Client: The target is a secretion system C-terminal sorting domain-containing protein from an unclassified Pedobacter.

Target sequence: MATANKNLITTQSELGTDGLITERGIKAYPNPLKETLNVSWGSPDKIFLKSLDVYSVGGNRVFSMSYKPDERQATITFQQLPPGTYLLVGRYSDSKTETIKLIKY

Starting nanobody, numbered sequentially along its chain: QVQLQESGGGLVQSGGSLRLSCAASRNISSFNSMGWYRQAPGNQRELVASIFERDIRFYVDSVKGRFTISRDIAENTVYLQMNSLNPEDTAVYYCKGVRQRGSDPYNYWGKGTQVTVSS

Modelled complex:
């Protein structure tokens, strides 16, 4: 089962004037991963990441977590999950999604 | 009890197309995911494509750009459109459904439909 730890980013650069925070984009690392995945995302003005789900490619949902508008990162632990390909799916408050292919060894 | 029934297999020439159907005895929106697997003689059954909630799709590299998985909730049916077929696509194709109550997945399989691609 995968688990998550939530961390809030409170620095000005995460909300900042450089434009990076106004652009959605999920980053997940390391990929390939062994046991722990670090996930961070941007949140455009008035749009935030509502959830992260992880699926095995065979169809099982192995992780699901909801996030608050001020959250920008999470840690997901892939303890006791088999090596293989997984899909990380982020869903935003405007119903748009991002999908990242994950490789666990 | 959930039942899955594949159809649409057959013999086709290389470069041709087939559309497989998988009819479910239960509303397919109750599945967390559905997918297609294939098994050639002497090989292990391998994933071909999956479709998840909100129509998120995954394809193995060997079929990307040639195969399309889709579903029609009103018809309780999942489809696999197979284009640009080649002899390596010859296999029995199986439909799979996954229902997940909490963390406990239940896997359902159809009986398979033969696809044969001649040169």
């Amino acid at each position: 089962m995968a688990t998550a730890n939530k961390n809030l980013i409170t620095t000005q650069s995460e909300l900042g004037t450089d434009g990076l925070i106004t652009e959605r984009g999920i980053k997940a690392y390391p990929n390939p991963l062994k046991e722990t995945l670090n996930v961070s995302w941007g949140s455009p003005d008035k749009i935030f990441l509502k959830s992260l789900d992880v699926y095995s490619v065979g169809g099982n949902r192995v992780f699901s977590m909801s996030y608050k508008p001020d959250e920008r990162q999470a840690t997901i632990t892939f303890q006791q999950l088999p090596p293989g390909t997984y899909l990380l799916v982020g869903r935003y408050s405007d119903s748009k999604t991002e999908t990242i292919k994950l490789i666990k060894y | 009890q959930v039942q899955l029934q594949e159809s649409g297999g057959g013999l086709v020439q290389s470069g041709g197309s087939l559309r497989l159907s998988c009819a479910a005895s239960r509303n397919i929106s109750s599945f967390n995911s559905m997918g297609w697997y294939r098994q050639a003689p002497g090989n292990q059954r391998e994933l071909v494509a999956s479709i998840f909630e909100r129509d998120i799709r995954f394809y193995v590299d060997s079929v990307k750009g040639r195969f399309t998985i889709s579903r029609d909730i009103a018809e309780n049916t999942v489809y696999l459109q197979m284009n640009s077929l080649n002899p390596e696509d010859t296999a029995v194709y199986y439909c799979k459904g996954v229902r997940q109550r909490g963390s406990d997945p239940y896997n359902y399989w159809g009986k398979g439909t033969q696809v044969t691609v001649s040169s």

All structures and binding outcomes here are computed predictions, not assay results. What does S33K in the nanobody's CDR1 do?

Consultant: It is predicted to bind worse. S33 rests against target G59 and hydrogen-bonds to its backbone, whereas the lysine candidate has no reliable placement. A long side chain probably cannot fit so close to the target's backbone.

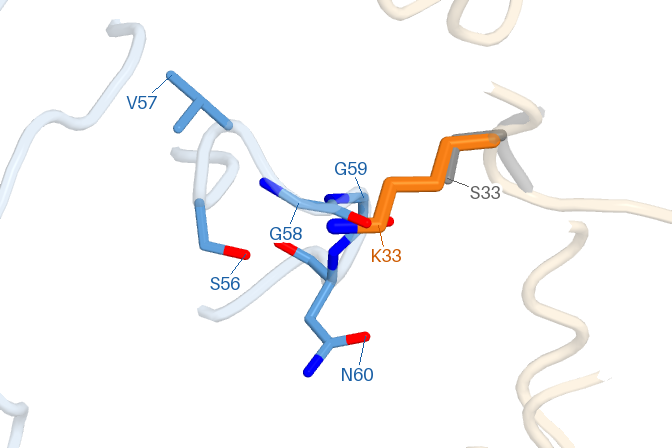
S33K overlaid on the parent pose near target S56 to N60, with the old side chain gray, the new one orange and target residues blue. Throughout, dashed lines are the polar contacts of just the one model drawn; the text follows the consensus of the predictions, so the two can differ.

Client: What about E53D in CDR2?

Consultant: It is predicted to be tolerated, without gain, so the parent sequence stays. E53 hydrogen-bonds to target Y55 and forms a salt bridge with target R61. The shorter aspartate pairs with target R91 instead, and binder R54's positive charge no longer sits near that arginine. These changes may balance out.

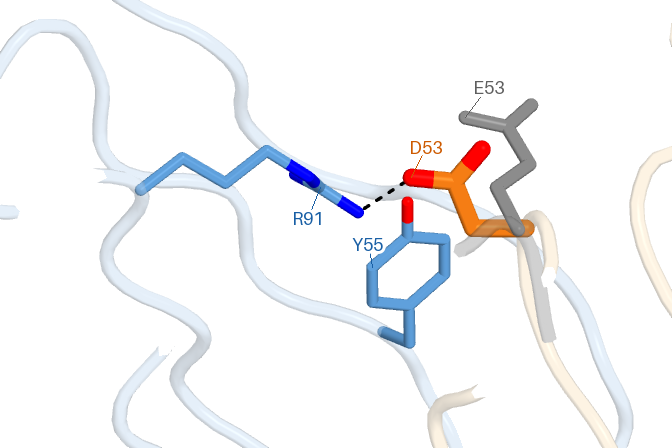
E53D with target Y55 and R91, the parent overlaid on the candidate's pose.

Client: And E53P?

Consultant: This is predicted to be advantageous and becomes the parent sequence. Proline trades glutamate's polar contacts for packing against target Y55. Charge seems dispensable here, and the ring may suit the aromatic surface or steady the loop.

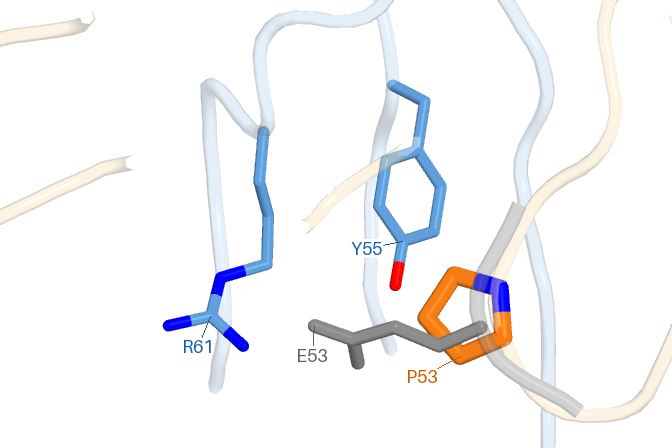
E53P beside target Y55 and R61.

Client: How does K96Q in CDR3 fare?

Consultant: It scores far below the parent sequence. K96 donates a hydrogen bond to the backbone of target G58, and with glutamine no convincing complex emerges. The shorter, neutral side chain may be unable to keep that bond.

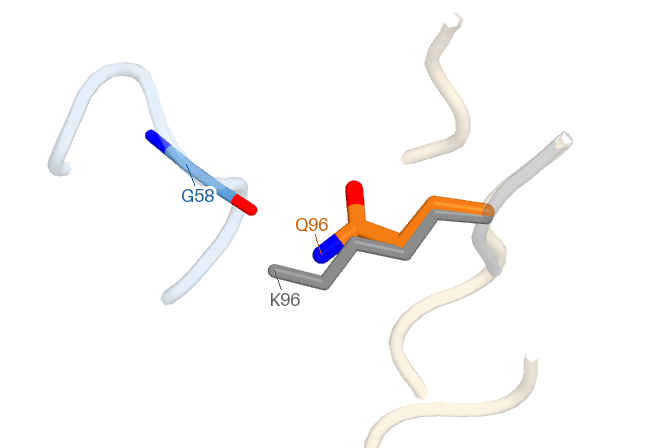
K96Q overlaid on the parent pose near target G58.

Client: What happens with N107R, also in CDR3?

Consultant: The candidate is expected to be a weaker binder. Asparagine and arginine both merely graze target N60, so the contacts do not explain the drop.

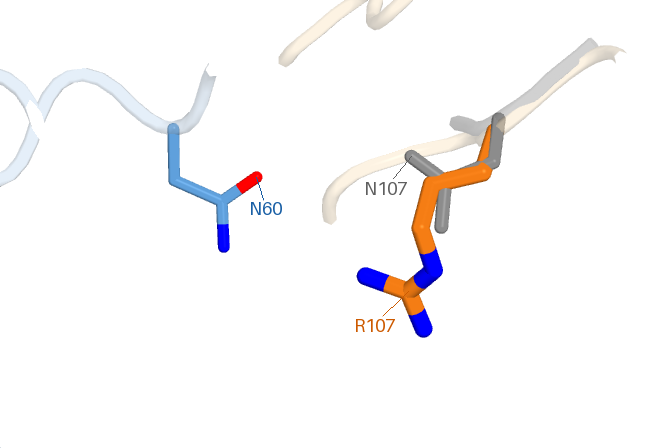
N107R beside target N60.

Client: And F58P in CDR2?

Consultant: The substitution is predicted to be very damaging. F58 covers target V57, T85 and L87, a largely nonpolar patch, while proline leaves the binding mode uncertain. It removes the aromatic ring and may also distort the binder's backbone.

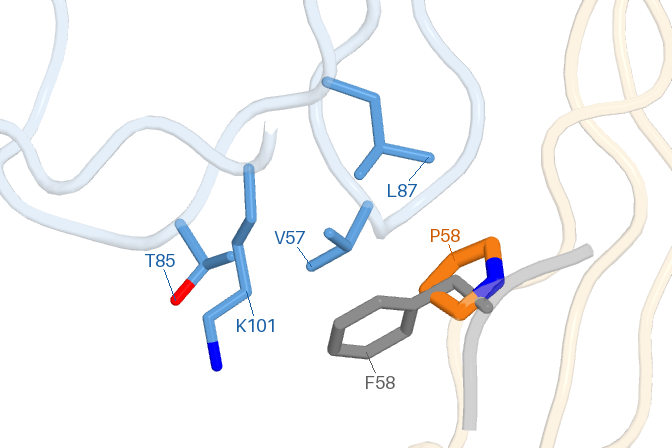
F58P overlaid on the parent pose near target V57, T85, L87 and K101.

Client: What does K96P do?

Consultant: It is predicted to bind far worse, with no dependable placement. Proline cannot donate lysine's hydrogen bond to target G58. Together with glutamine, this suggests the position needs lysine's reach and charged tip.

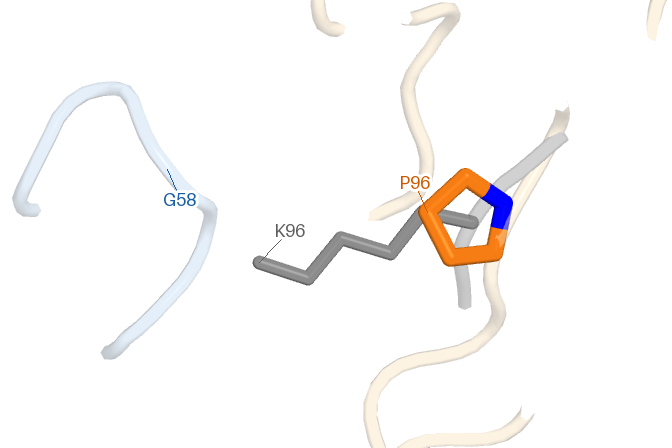
K96P overlaid on the parent pose beside target G58.

Client: How about S50Y in CDR2?

Consultant: A much weaker binder is expected. S50 hydrogen-bonds to the backbone of target V57, and the tyrosine candidate finds no clear fit. A space suited to a small hydroxyl group probably cannot take a ring.

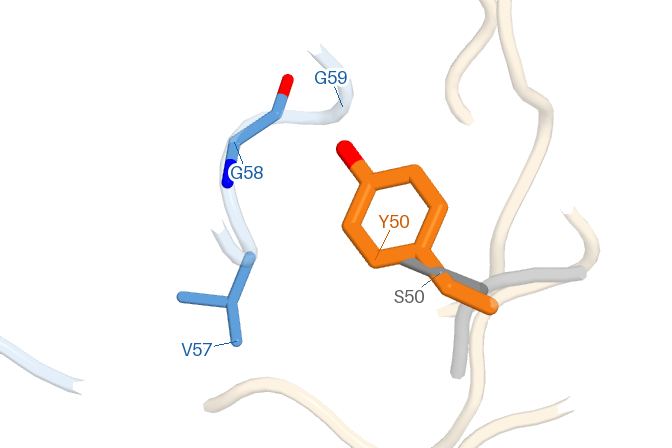
S50Y with target V57, G58 and G59.

Client: And S103Y in CDR3?

Consultant: It scores far above the parent sequence and is carried forward with E53P. In the parent, S103 makes no lasting contact. Tyrosine lies against target R61, V62 and F63 and hydrogen-bonds to the backbone of target S64. Its broad ring and polar tip appear to engage a strand that serine cannot reach.

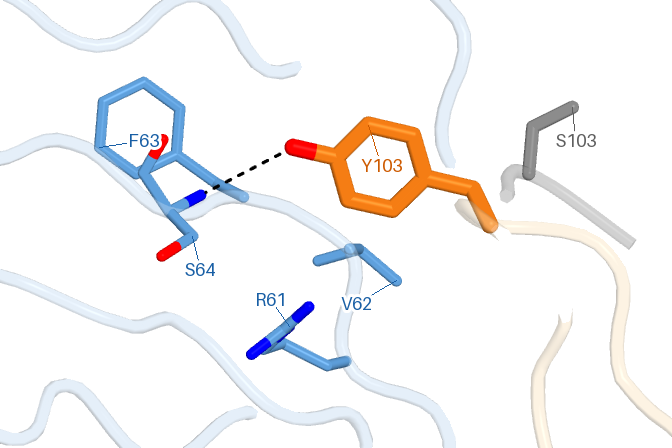
S103Y with target R61, V62, F63 and S64.

Client: What comes of F58S?

Consultant: Binding is predicted to be far worse. Where phenylalanine covers target V57, T85 and L87, serine only brushes V57. Since both serine and proline fare badly, the missing nonpolar ring is the likely common cause.

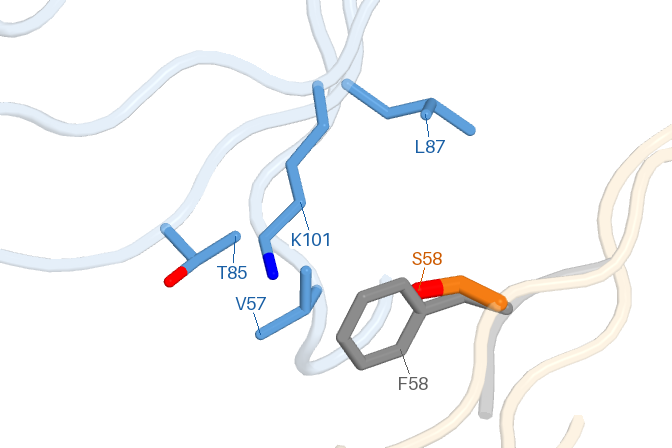
F58S near target V57, T85, L87 and K101.

Client: What about S50D?

Consultant: This is predicted to be severely damaging. Serine's bond to the backbone of target V57 gives way to an uncertain complex. Aspartate adds charge and cannot ordinarily donate a hydrogen bond. As with tyrosine, the site seems to need something small and neutral.

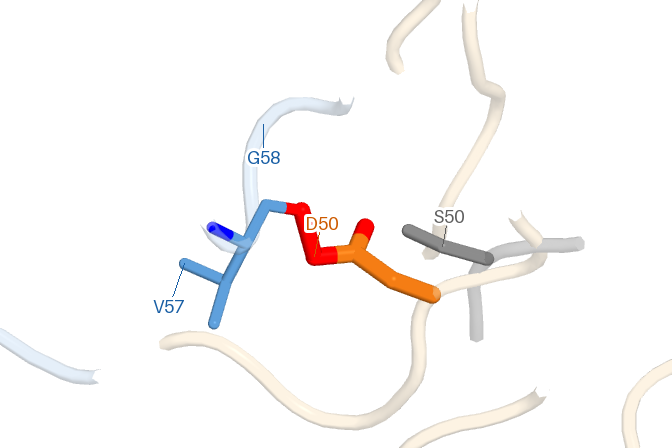
S50D beside target V57 and G58.

Client: How does R54F in CDR2 compare?

Consultant: It scores about level with the parent sequence and is not kept. R54 lies against target R91 despite their like charges. Phenylalanine preserves that packing without the repulsion, so the charge apparently costs little overall.

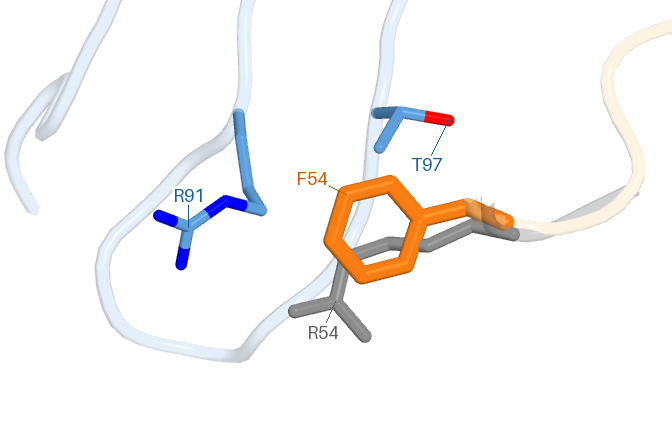
R54F with target R91 and T97.

Client: And F52I in the same loop?

Consultant: It is predicted to bind worse. F52 spans target Y55, V57, G59 and L87, but isoleucine retains only Y55, and binder V98 also loses its contact with target G59. Hydrophobicity alone seems insufficient without the ring's breadth.

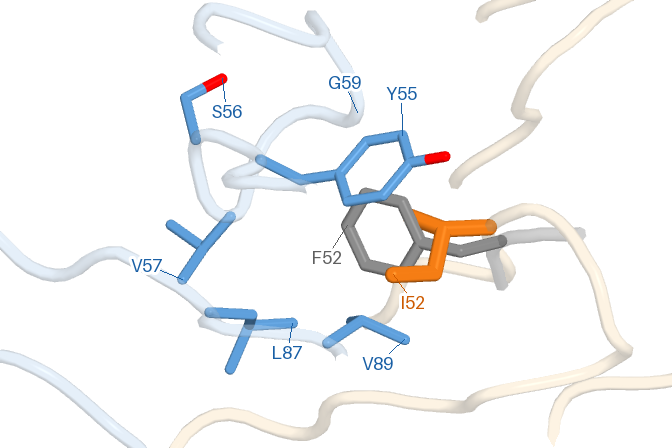
F52I among target Y55, V57, G59 and L87.

Client: What does Q100W in CDR3 do?

Consultant: It is expected to give a stronger binder, and joins E53P+S103Y in the parent sequence. Q100 touches target N60 and R61 and hydrogen-bonds to the R61 backbone. Tryptophan keeps that packing, adds target Y55 and bonds to the backbone of target G59 instead. Binder P53 loses target Y55 and binder Y103 loses target R61, but the large indole presumably more than compensates.

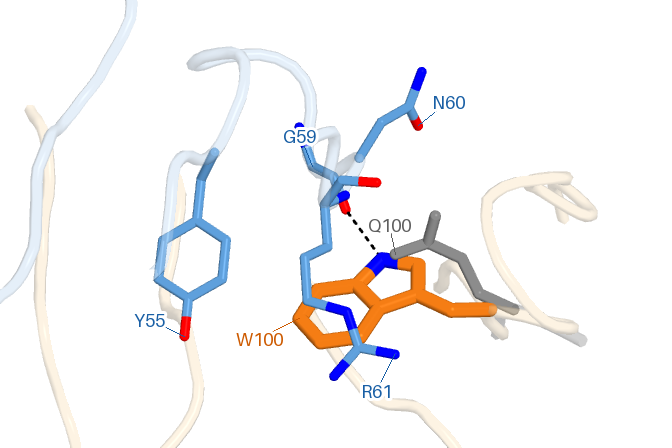
Q100W with target Y55, G59, N60 and R61.

Client: How about Y103D?

Consultant: This candidate scores far below the parent sequence. Y103 rests on target V62 and F63 and bonds to the backbone of target S64, whereas aspartate yields no trustworthy arrangement. Like serine, it is probably too short and polar for this surface.

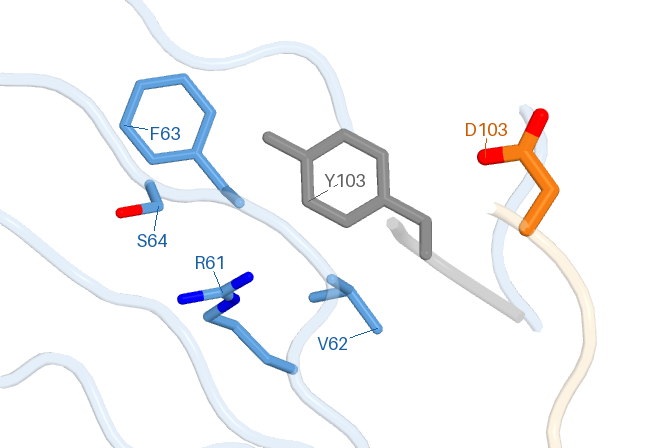
Y103D overlaid on the parent pose near target R61 to S64.

Client: And P105L in CDR3?

Consultant: It is predicted to be highly damaging. P105 sits against target N60, and with leucine the placement becomes unreliable. Proline's rigidity may hold the loop in shape, or leucine may simply be too bulky.

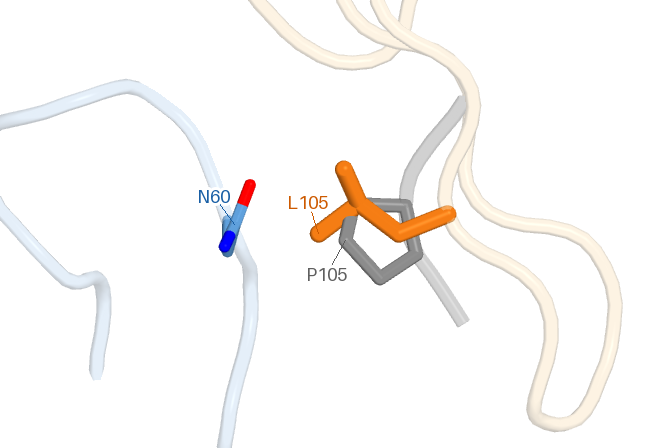
P105L overlaid on the parent pose beside target N60.

Client: What happens with W100D?

Consultant: A far weaker binder is expected. Aspartate holds none of tryptophan's contacts with target Y55, G59, N60 and R61. Binder P53 regains target Y55, but binder Y103 loses target F63 and S64, and the binder's framework Y37 loses its hydrogen bond to the backbone of target G58. A longer, uncharged residue here may help seat the surrounding interface.

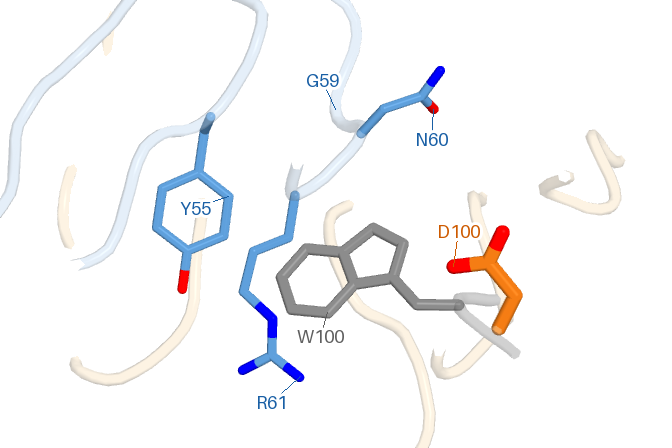
W100D near target Y55, G59, N60 and R61.

Client: Which design comes out best overall?

Consultant: E53P+Q100W+S103Y is predicted to bind far better than the starting nanobody, with a confidently modelled interface.

Its sequence is: QVQLQESGGGLVQSGGSLRLSCAASRNISSFNSMGWYRQAPGNQRELVASIFPRDIRFYVDSVKGRFTISRDIAENTVYLQMNSLNPEDTAVYYCKGVRWRGYDPYNYWGKGTQVTVSS

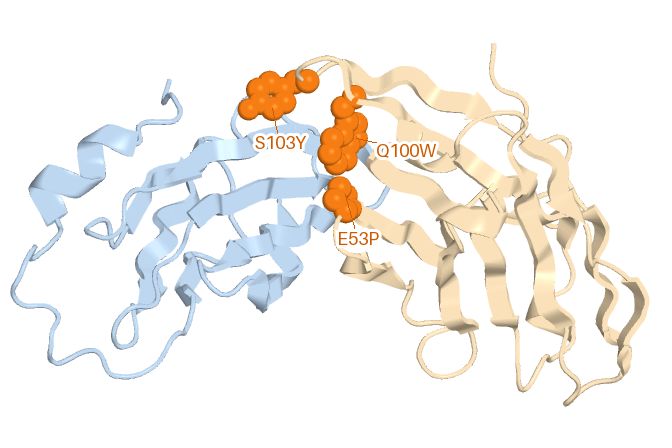
The whole final complex, with the target pale blue, the binder pale orange and the side chains of E53P+Q100W+S103Y as orange spheres.

Client: What does this target want from a binder?

Consultant: The predictions favor hydrogen bonds to the target's backbone at V57, G58 and G59, surrounded by aromatic packing. On the binder, that means small serines at 33 and 50, a long lysine at 96, and phenylalanines at 52 and 58 over target V57 and L87. In CDR3, they favor tryptophan at 100, proline at 105 and, for the largest gain, tyrosine at 103 along target V62 to S64. Proline is preferred at binder position 53, although its direct contact disappears once W100 is present, and position 54 accepts arginine or phenylalanine.

They argue against bulk or charge at the two serines, shortening K96, replacing the aromatic rings with smaller side chains, and introducing leucine at 105 or arginine at 107.